Researcher: Which surface does this minibinder cover? The target is a C2H2-type zinc finger protein from Nitrososphaerota, or possibly one domain of it.

Target: MLTIDCKDVSSVQNELLVYVADKVEAIPTLKRHQFTLSTLDDDDILDVELVISAIKEYFDSINQGSNFAVISNNEFINITSVNGKVLQNESKPQEGNMFSCTHCGFITQYQVELNVHMRIHYL

Starting binder: SDDDDFDAFIKIIKKLVKTGNFDEARRQFREFLRRNPGSDRSLYTRIFDLIVRIFIKKKAAKRRKSS

Here is the predicted structure of the unmutated complex.
Amino acid sequence: MLTIDCKDVSSVQNELLVYVADKVEAIPTLKRHQFTLSTLDDDDILDVELVISAIKEYFDSINQGSNFAVISNNEFINITSVNGKVLQNESKPQEGNMFSCTHCGFITQYQVELNVHMRIHYL
Amino acid sequence: SDDDDFDAFIKIIKKLVKTGNFDEARRQFREFLRRNPGSDRSLYTRIFDLIVRIFIKKKAAKRRKSS
């Protein structure tokens, strides 16, 4: 069983969980600020290097690969900020940062959600 | 706690899927969602589908080796 600590990246923990578990074909369990990966059969060995690679791929895909290090030790993986940047679910730090679609008036607190919405205007 | 419920759910689903009891696994999954309203239904659905997919792929891989 492999444990991944997401304390510094808790806002993307669930998406990271699904991405990595699907990539390595492992079964996740969810905890506060961490998730675990296990195998369906005890005969299978979880490839830790594949897990680390999948984590790095995920953060590269969201343009965060330079902000976080992936450190492994004895079935424990830490995703640690290397520059103080964190991805956490905080309701207060972004209260003045509403994002709006200039086309239709759609409003959200999340840049990623706006980016997905804006695609409807390119058809 | 919420963590204990999710851990117990995963253990039950793994056991049912490994023994081929997919109908019962779906029933337990629906019951888990009903007990946890307002939880992340999308996340739990993706995890359930992943467990089923892993098992199906595993059975298919075994059959290919024998041909």

Modeller: The binder's first and third helices cover a target helix running from Asn14 to Asp22, the strand from Ile27 to Leu30, and loops carrying Glu25, Leu40, Asp41 and Asp44. The patch is hydrophobic with acidic edges. Every structure and binding effect here is computed, not measured. Each trial mutates the template, the best binder so far, and is compared with it.

Researcher: In the binder, Asp7 grazes target Thr29 and Lys31, Gln28 has no steady contact, and Leu50 rests on target Ala21 and Asp22. Is it true that D7N/Q28R/L50I would leave binding unaffected?

Modeller: No, predicted binding rises, and this becomes the template. Asn7 packs on target Thr29 and Leu30 and hydrogen-bonds to the Leu30 backbone, while Ile50 adds target Val18. Binder Asp3 and Leu43 gain Leu30, though Phe6 loses its packing. Both the amide and the branched side chain may help, but neither is isolated.

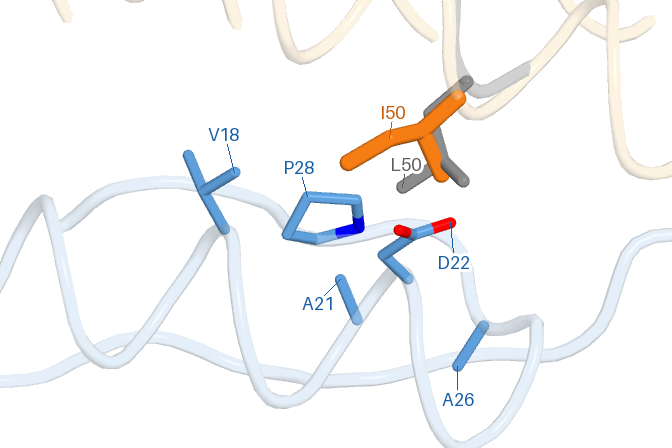
L50I beside target Val18, Ala21 and Asp22, with the old side chain gray, the new one orange and target residues blue. Here and below, any dashes link polar atoms that lie close in one sampled model; the text counts only contacts that most of the models share.

Researcher: Binder Tyr44 lies on target Leu30, and Ile54 on Glu25, Ala26 and Leu40. Judge Y44L/I54R: does binding drop?

Modeller: Yes, the prediction falls steeply. Leu44 has no steady contact. Arg54 hydrogen-bonds to the target's Glu25 backbone and pairs with Asp44 but gives up Ala26 and Leu40, and binder Ile50 loses Ala21 and Asp22. The polar gains apparently cannot repay the lost packing.

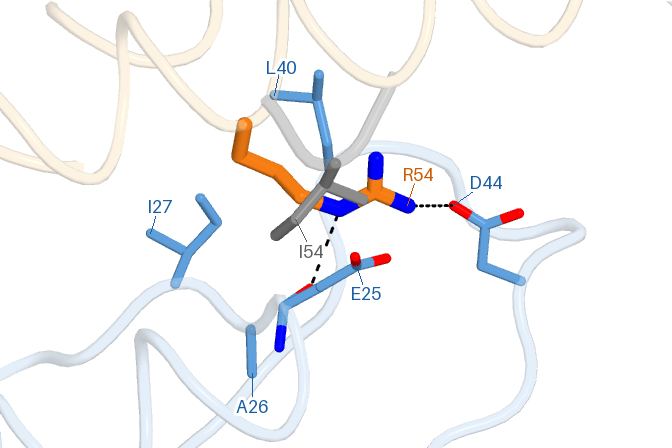
I54R among target Glu25, Ala26, Leu40 and Asp44.

Researcher: Binder Lys18 packs on target Leu40 and forms a salt bridge with Asp41, while Lys65 is free of the target. Could K18R/K65A tighten the hold?

Modeller: No, the modelled hold stays similar, so the template stands. Arg18 still packs on Leu40 and trades the salt bridge for a hydrogen bond to the Leu40 backbone, seemingly an even exchange.

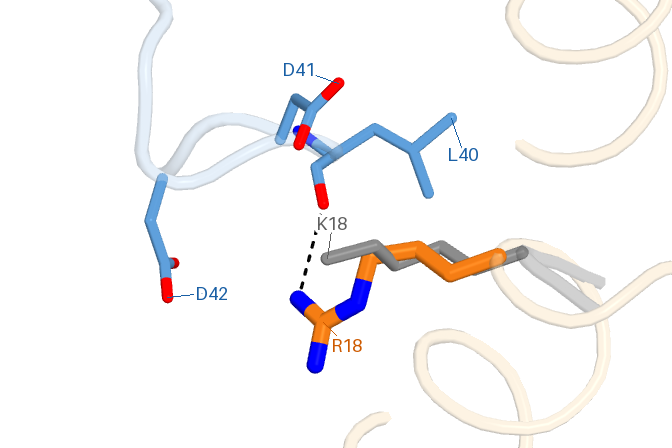
K18R near target Leu40 and Asp41, with the old binder laid onto the new pose.

Researcher: Binder Ile10 brushes the target strand, Ile47 sits on target Leu17 and Pro28, and Lys57 pairs with Glu25. Would I10Y/I47M/K57S leave binding unaffected?

Modeller: No, computed binding drops sharply, and the pose shifts. Tyr10 packs on target Ile27 and binder Asp40 hydrogen-bonds to target Asn14, but Met47 loses Leu17, and short, neutral Ser57 cannot keep the salt bridge. Either loss, or the tyrosine's bulk, could be responsible.

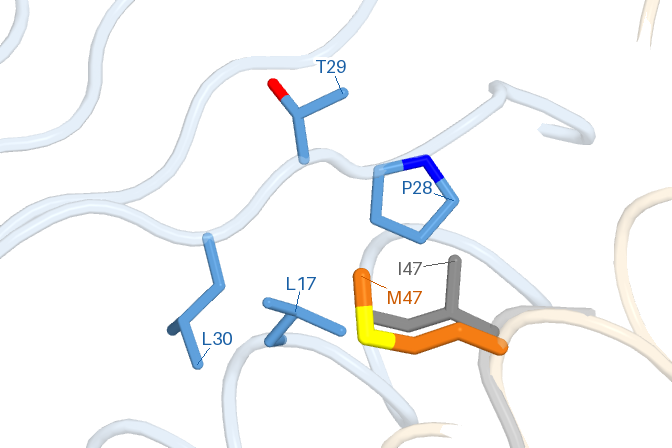
I47M near target Leu17 and Pro28, with the old binder laid onto the new pose.

Researcher: Binder Phe6 skims target Leu30, Ile47 has Leu17 and Pro28, and Phe55 leans on Leu40. Does binding drop with F6I/I47L/F55Y?

Modeller: No, it holds steady in the prediction, and the template stays. Ile6 packs on Leu30, Leu47 swaps Leu17 for target Val18, and Tyr55 keeps Leu40. Some neighboring contacts fade, but similar side chains seem to cover the patch about equally well.

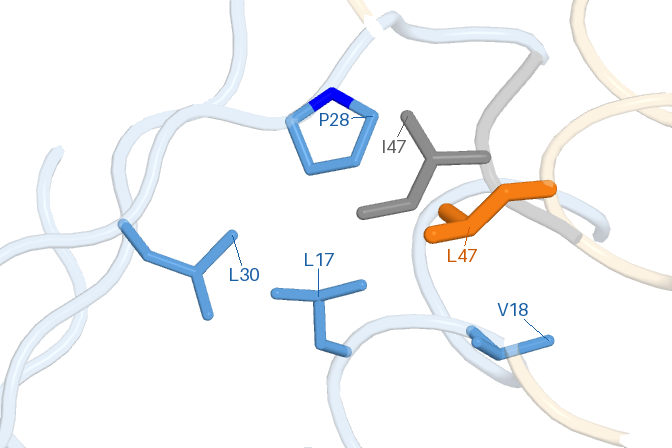
I47L among target Leu17, Val18 and Pro28.

Researcher: Binder Leu43 touches target Asn14 and Leu30, and Arg53 forms a salt bridge with Asp22. Could L43Q/R53Y give a tighter hold?

Modeller: No, a much looser one is predicted. Gln43 hydrogen-bonds to Asn14 and keeps Leu30, while Tyr53 turns to target Arg119. Binder Arg46 leaves target Glu15 for Glu113. Losing both salt bridges to the target helix plausibly outweighs these new contacts.

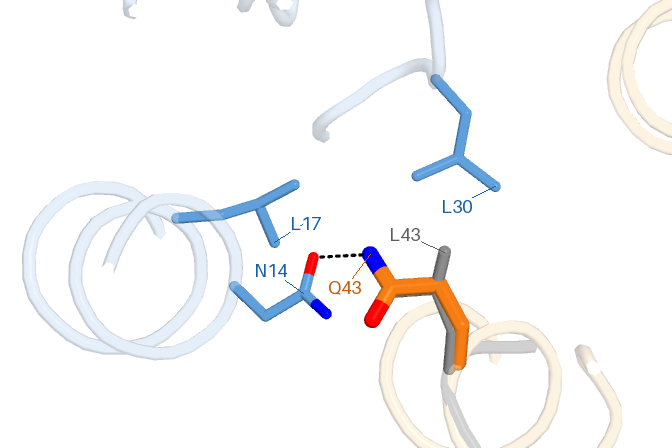
L43Q near target Asn14 and Leu30, with the old binder laid onto the new pose.

Researcher: Binder Asp5 and Thr19, in the first helix, have no steady target contact. Is it true that D5L/T19K would leave binding unaffected?

Modeller: Yes, essentially unaffected in the model. The pose shifts, but neither new side chain engages the target, and neither is kept.

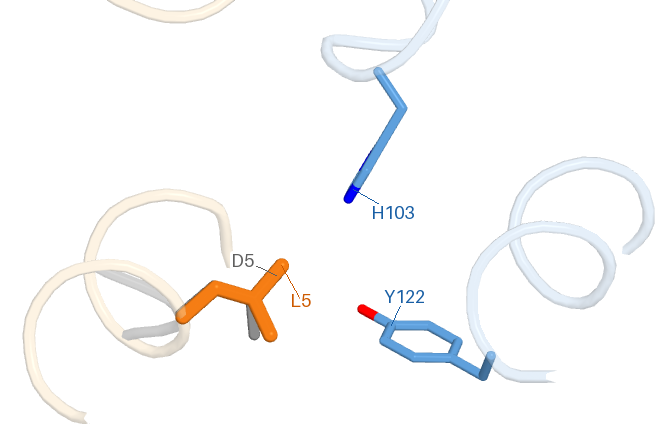
D5L with target His103 and Tyr122, the old binder laid onto the new pose.

Researcher: Binder Lys14 packs on target Ile27 and Leu40, and Arg53 pairs with Asp22. Judge K14R/R53K: does binding drop?

Modeller: No, predicted binding holds steady, leaving the template unchanged. Arg14 keeps Ile27 and loses Leu40, but hydrogen-bonds to target Ser38 and the Thr39 backbone. Lys53 preserves the salt bridge, suggesting that either positive side chain serves there.

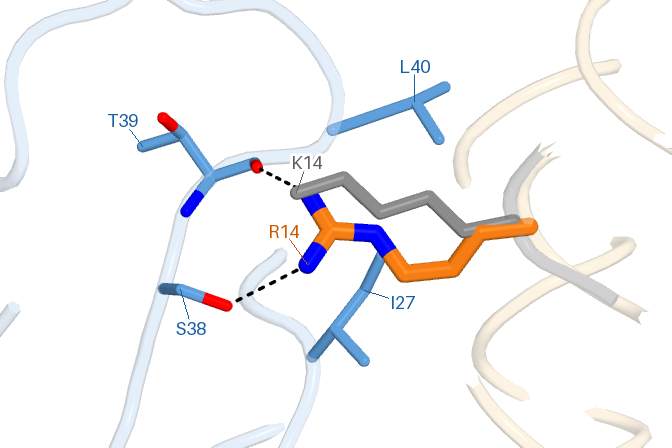
K14R beside target Ile27, Ser38, Thr39 and Leu40.

Researcher: Binder Lys18 meets target Leu40 and Asp41, while Phe22 and Ser66 lie off the interface. Could K18R/F22L/S66N tighten the hold?

Modeller: Yes, the computed hold is tighter, making this the template. Arg18 again packs on Leu40 and hydrogen-bonds to its backbone. K18R brought no gain alongside K65A, so the other mutations may contribute indirectly, but neither touches the target and the contacts leave the gain unexplained.

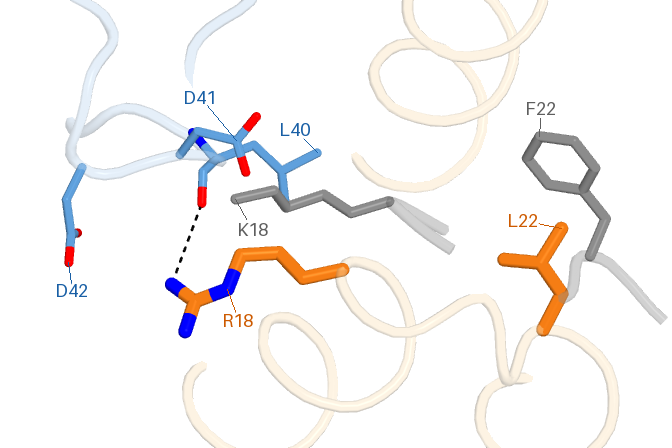
K18R and F22L, with target Leu40, Asp41 and Asp42.

Researcher: Binder Arg18 now holds target Leu40, and Ile47 still covers Leu17 and Pro28. Would R18K/I47F leave binding unaffected?

Modeller: No, binding is expected to drop. Lys18 only grazes Leu40 and Asp41. Phe47 adds target Val18 and Ala21, but binder Leu43 and Tyr44 lose Leu30, and Ile50 loses Val18. The ring may crowd its neighbors, though the lost backbone hydrogen bond could also matter.

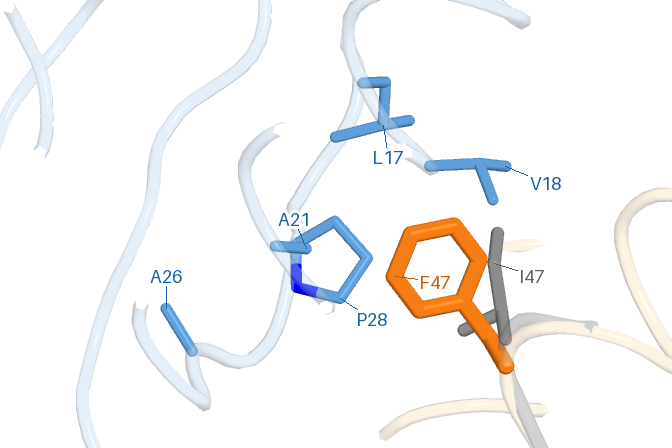
I47F among target Leu17, Val18, Ala21 and Pro28, with the old binder laid onto the new pose.

Researcher: Binder Asp4 has no steady contact, and Val17 just reaches target Leu40. Does binding drop with D4F/V17S?

Modeller: Yes, the prediction drops. Phe4 finds no partner, and Ser17 only brushes Leu40. Binder Arg18 gains a salt bridge to target Asp42 but stops packing on Leu40. Valine may help maintain a nonpolar cover there, although D4F could share the blame.

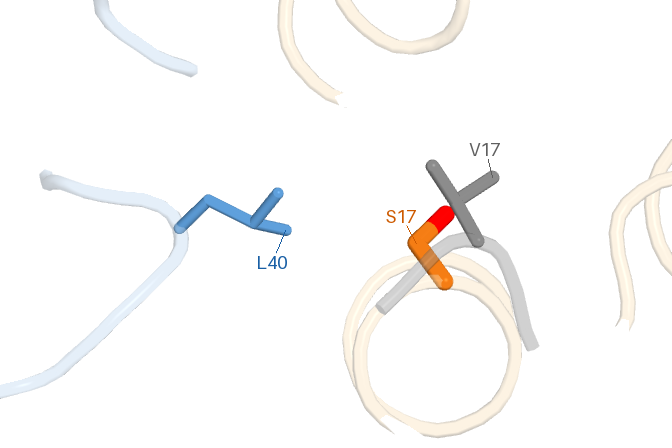
V17S beside target Leu40.

Researcher: Binder Lys15 and Ile56, in the first and third helices, both lack steady target contacts. Could K15P/I56E give a tighter hold?

Modeller: Yes, a tighter hold is predicted, and both enter the template. Neither new residue touches the target, and binder Phe55 and Lys57 lose packing on target Leu40 and Glu25, respectively. The contacts do not explain this gain, and proline usually strains a helix.

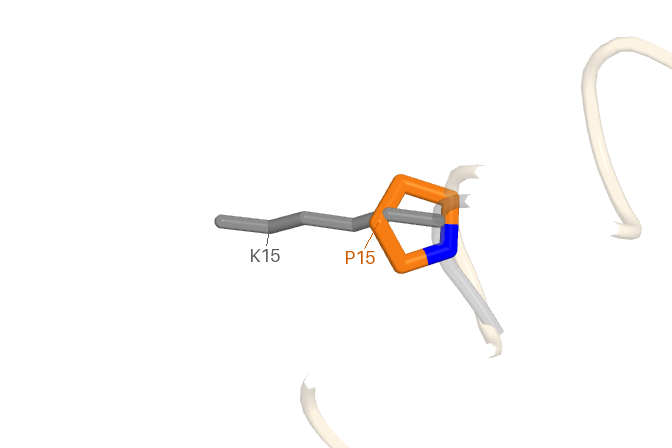
K15P, with no target residue close enough to be drawn.

Researcher: Binder Ile10 grazes target Ile27, Leu43 packs on Asn14, and Lys58 forms salt bridges with Asp41 and Asp44. Is it true that I10E/L43I/K58E would leave binding unaffected?

Modeller: No, modelled binding falls. Glu10 packs on Ile27 and hydrogen-bonds to target Thr29, and Ile43 adds Leu30. But Glu58 forfeits both salt bridges and puts a negative charge near target Asp44, the likeliest cause.

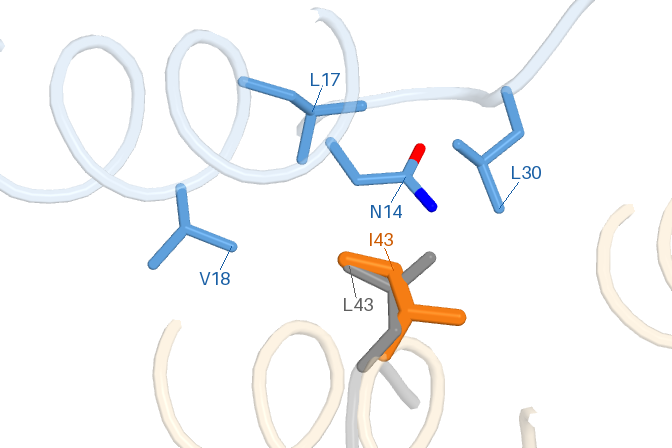
L43I among target Asn14, Leu17, Val18 and Leu30.

Researcher: Binder Ile50 packs on target Val18, Ala21 and Asp22, and Ile51 on Ile27. Judge I50F/I51D: does binding drop?

Modeller: Yes, the prediction is far worse, and no placement of the binder is reliable enough to read contacts from. A bulky ring against the target helix and a charge against hydrophobic Ile27 are both plausible causes.

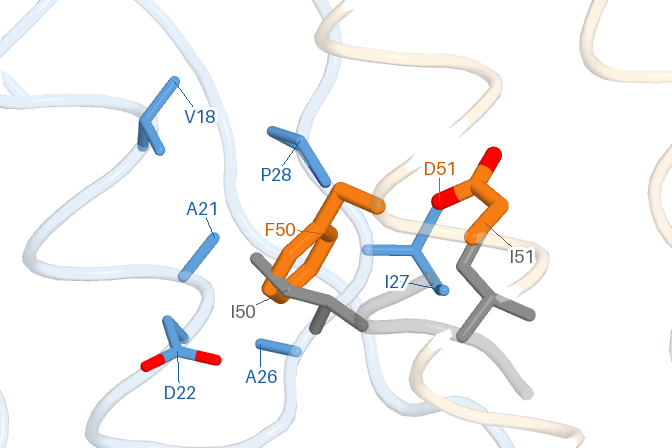
I50F and I51D, with target Val18, Ala21, Asp22 and Ile27.

Researcher: Binder Ile10 lightly touches target Ile27, while Ile51 packs against it. Could I10M/I51M tighten the hold?

Modeller: Yes, the computed hold tightens, and this becomes the template. Met10 remains marginal, but Met51 spans Ile27 and Leu40. Binder Ile47 gains target Leu30, while Lys14 loses Ile27. Methionine's flexible, nonpolar reach at 51 may be what helps, though it is never tried alone.

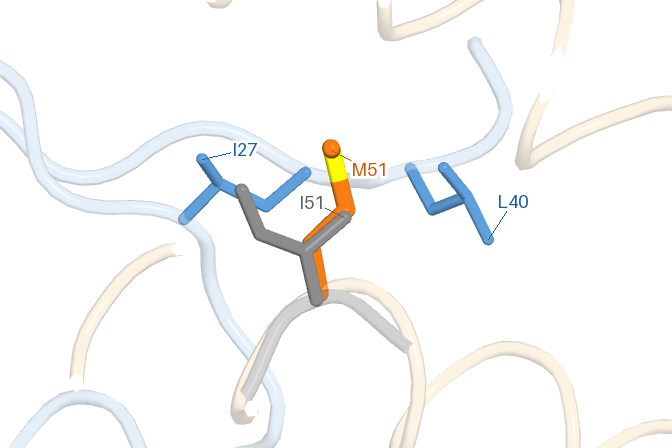
I51M with target Ile27 and Leu40.

Researcher: Binder Phe6 skims target Leu30, and Phe55 now only grazes Leu40. Would F6L/F55Y leave binding unaffected?

Modeller: No, predicted binding drops steeply. Leu6 packs on Leu30, but binder Leu43, Tyr44 and Ile47 all lose it, and Tyr55 stays marginal. F55Y appeared in a neutral variant on an earlier template, so suspicion leans toward F6L.

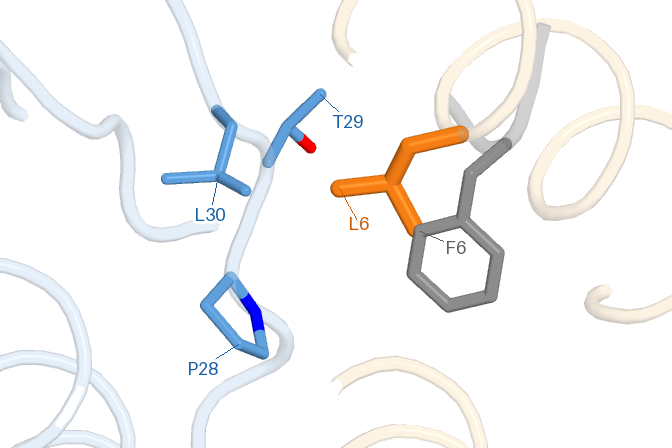
F6L near target Pro28, Thr29 and Leu30, with the old binder laid onto the new pose.

Researcher: Binder Phe6 has that same light touch on target Leu30, while Asp40 and Arg63 have no steady contact. Does binding drop with F6L/D40S/R63A?

Modeller: Yes, another large predicted drop. Leu6 only brushes Leu30, which binder Tyr44 and Ile47 again lose. The repeat suggests that Phe6 helps position the third helix. Isoleucine was tolerated there in different company, so a ring may not be essential.

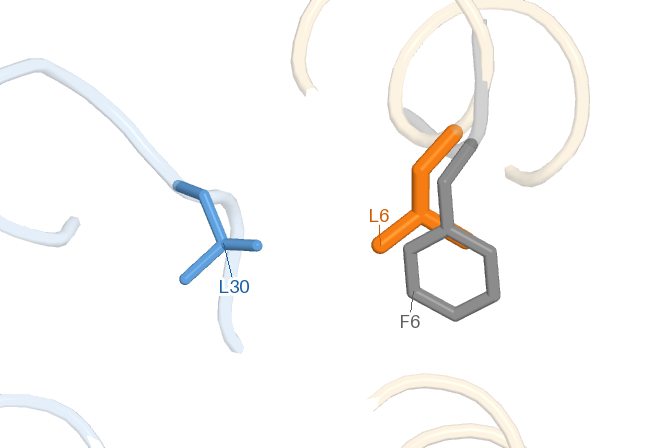
F6L beside target Leu30.

Researcher: Binder Thr19 is off the interface, and Arg53 pairs with target Asp22. Could T19Q/R53K give a tighter hold?

Modeller: No, the expected hold stays similar, as does the template. Gln19 finds no partner, and Lys53 again keeps the salt bridge, consistent with charge being what counts there.

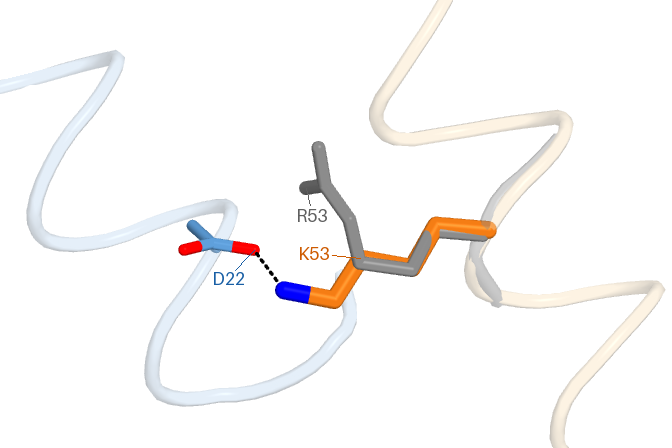
R53K beside target Asp22.

Researcher: Binder Lys11 and Ile12, in the first helix, make no steady target contact. Is it true that K11E/I12E would leave binding unaffected?

Modeller: Yes, essentially unaffected in the prediction, so neither is kept. Both glutamates stay clear of the target. Binder Lys14 and Arg18 lose packing on target Leu40, and Lys14 its Thr39 hydrogen bond, perhaps offset by a salt bridge from Arg18 to Asp41.

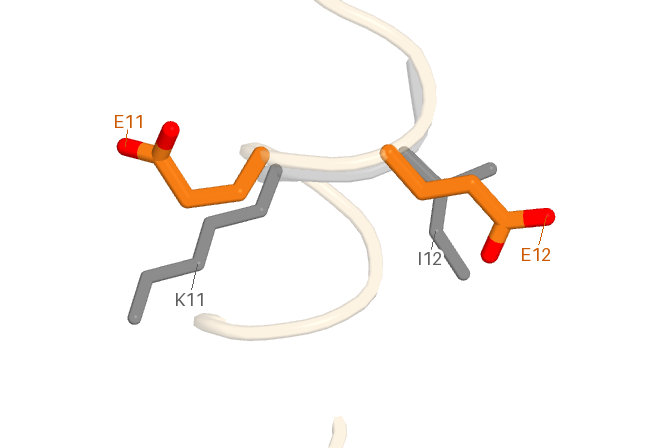
K11E and I12E, with no target residue close enough to be drawn.

Researcher: Which design comes out best?

Modeller: The one carrying D7N/I10M/K15P/K18R/F22L/Q28R/L50I/I51M/I56E/S66N. Its predicted binding is far better than the starting binder's, with a confidently modelled interface.

Final binder: SDDDDFNAFMKIIKPLVRTGNLDEARRRFREFLRRNPGSDRSLYTRIFDIMVRIFEKKKAAKRRKNS

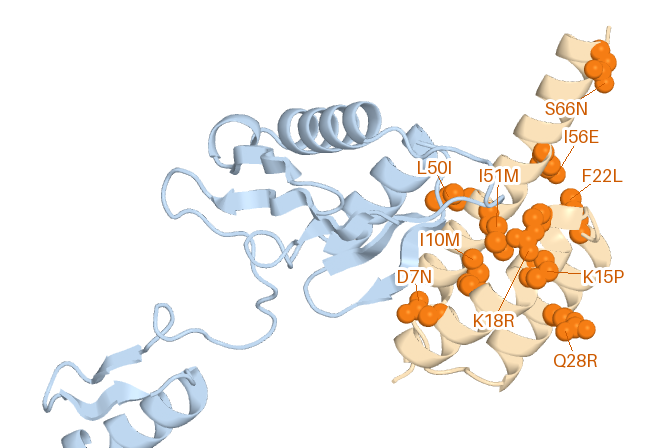
The final complex, with the target pale blue, the binder pale orange and side chains that differ from the start as orange spheres.

Researcher: So what does this target want from a binder?

Modeller: The predictions favor a nonpolar core of moderately sized side chains on the binder's third helix: Ile47 on target Leu17, Pro28 and Leu30, Ile50 on Val18 and Ala21, Met51 on Ile27 and Leu40, and Ile54 on Ala26 and Leu40. Binder Leu43 and Tyr44 help cover target Leu30, perhaps supported by Phe6.

They also favor positive charges along the acidic rim, with binder Arg46 at target Glu15, arginine or lysine 53 at Asp22, Lys57 at Glu25, and Lys58 at Asp41 and Asp44. From the first helix, Asn7, Lys14 and Arg18 hydrogen-bond to the target backbone at Leu30, Thr39 and Leu40, respectively.

They disfavor variants with phenylalanine at binder 47 or 50, charge at 51 or 54, leucine at 6, or a lost or reversed rim charge. Because the mutations come in groups, each of those individual warnings is an inference.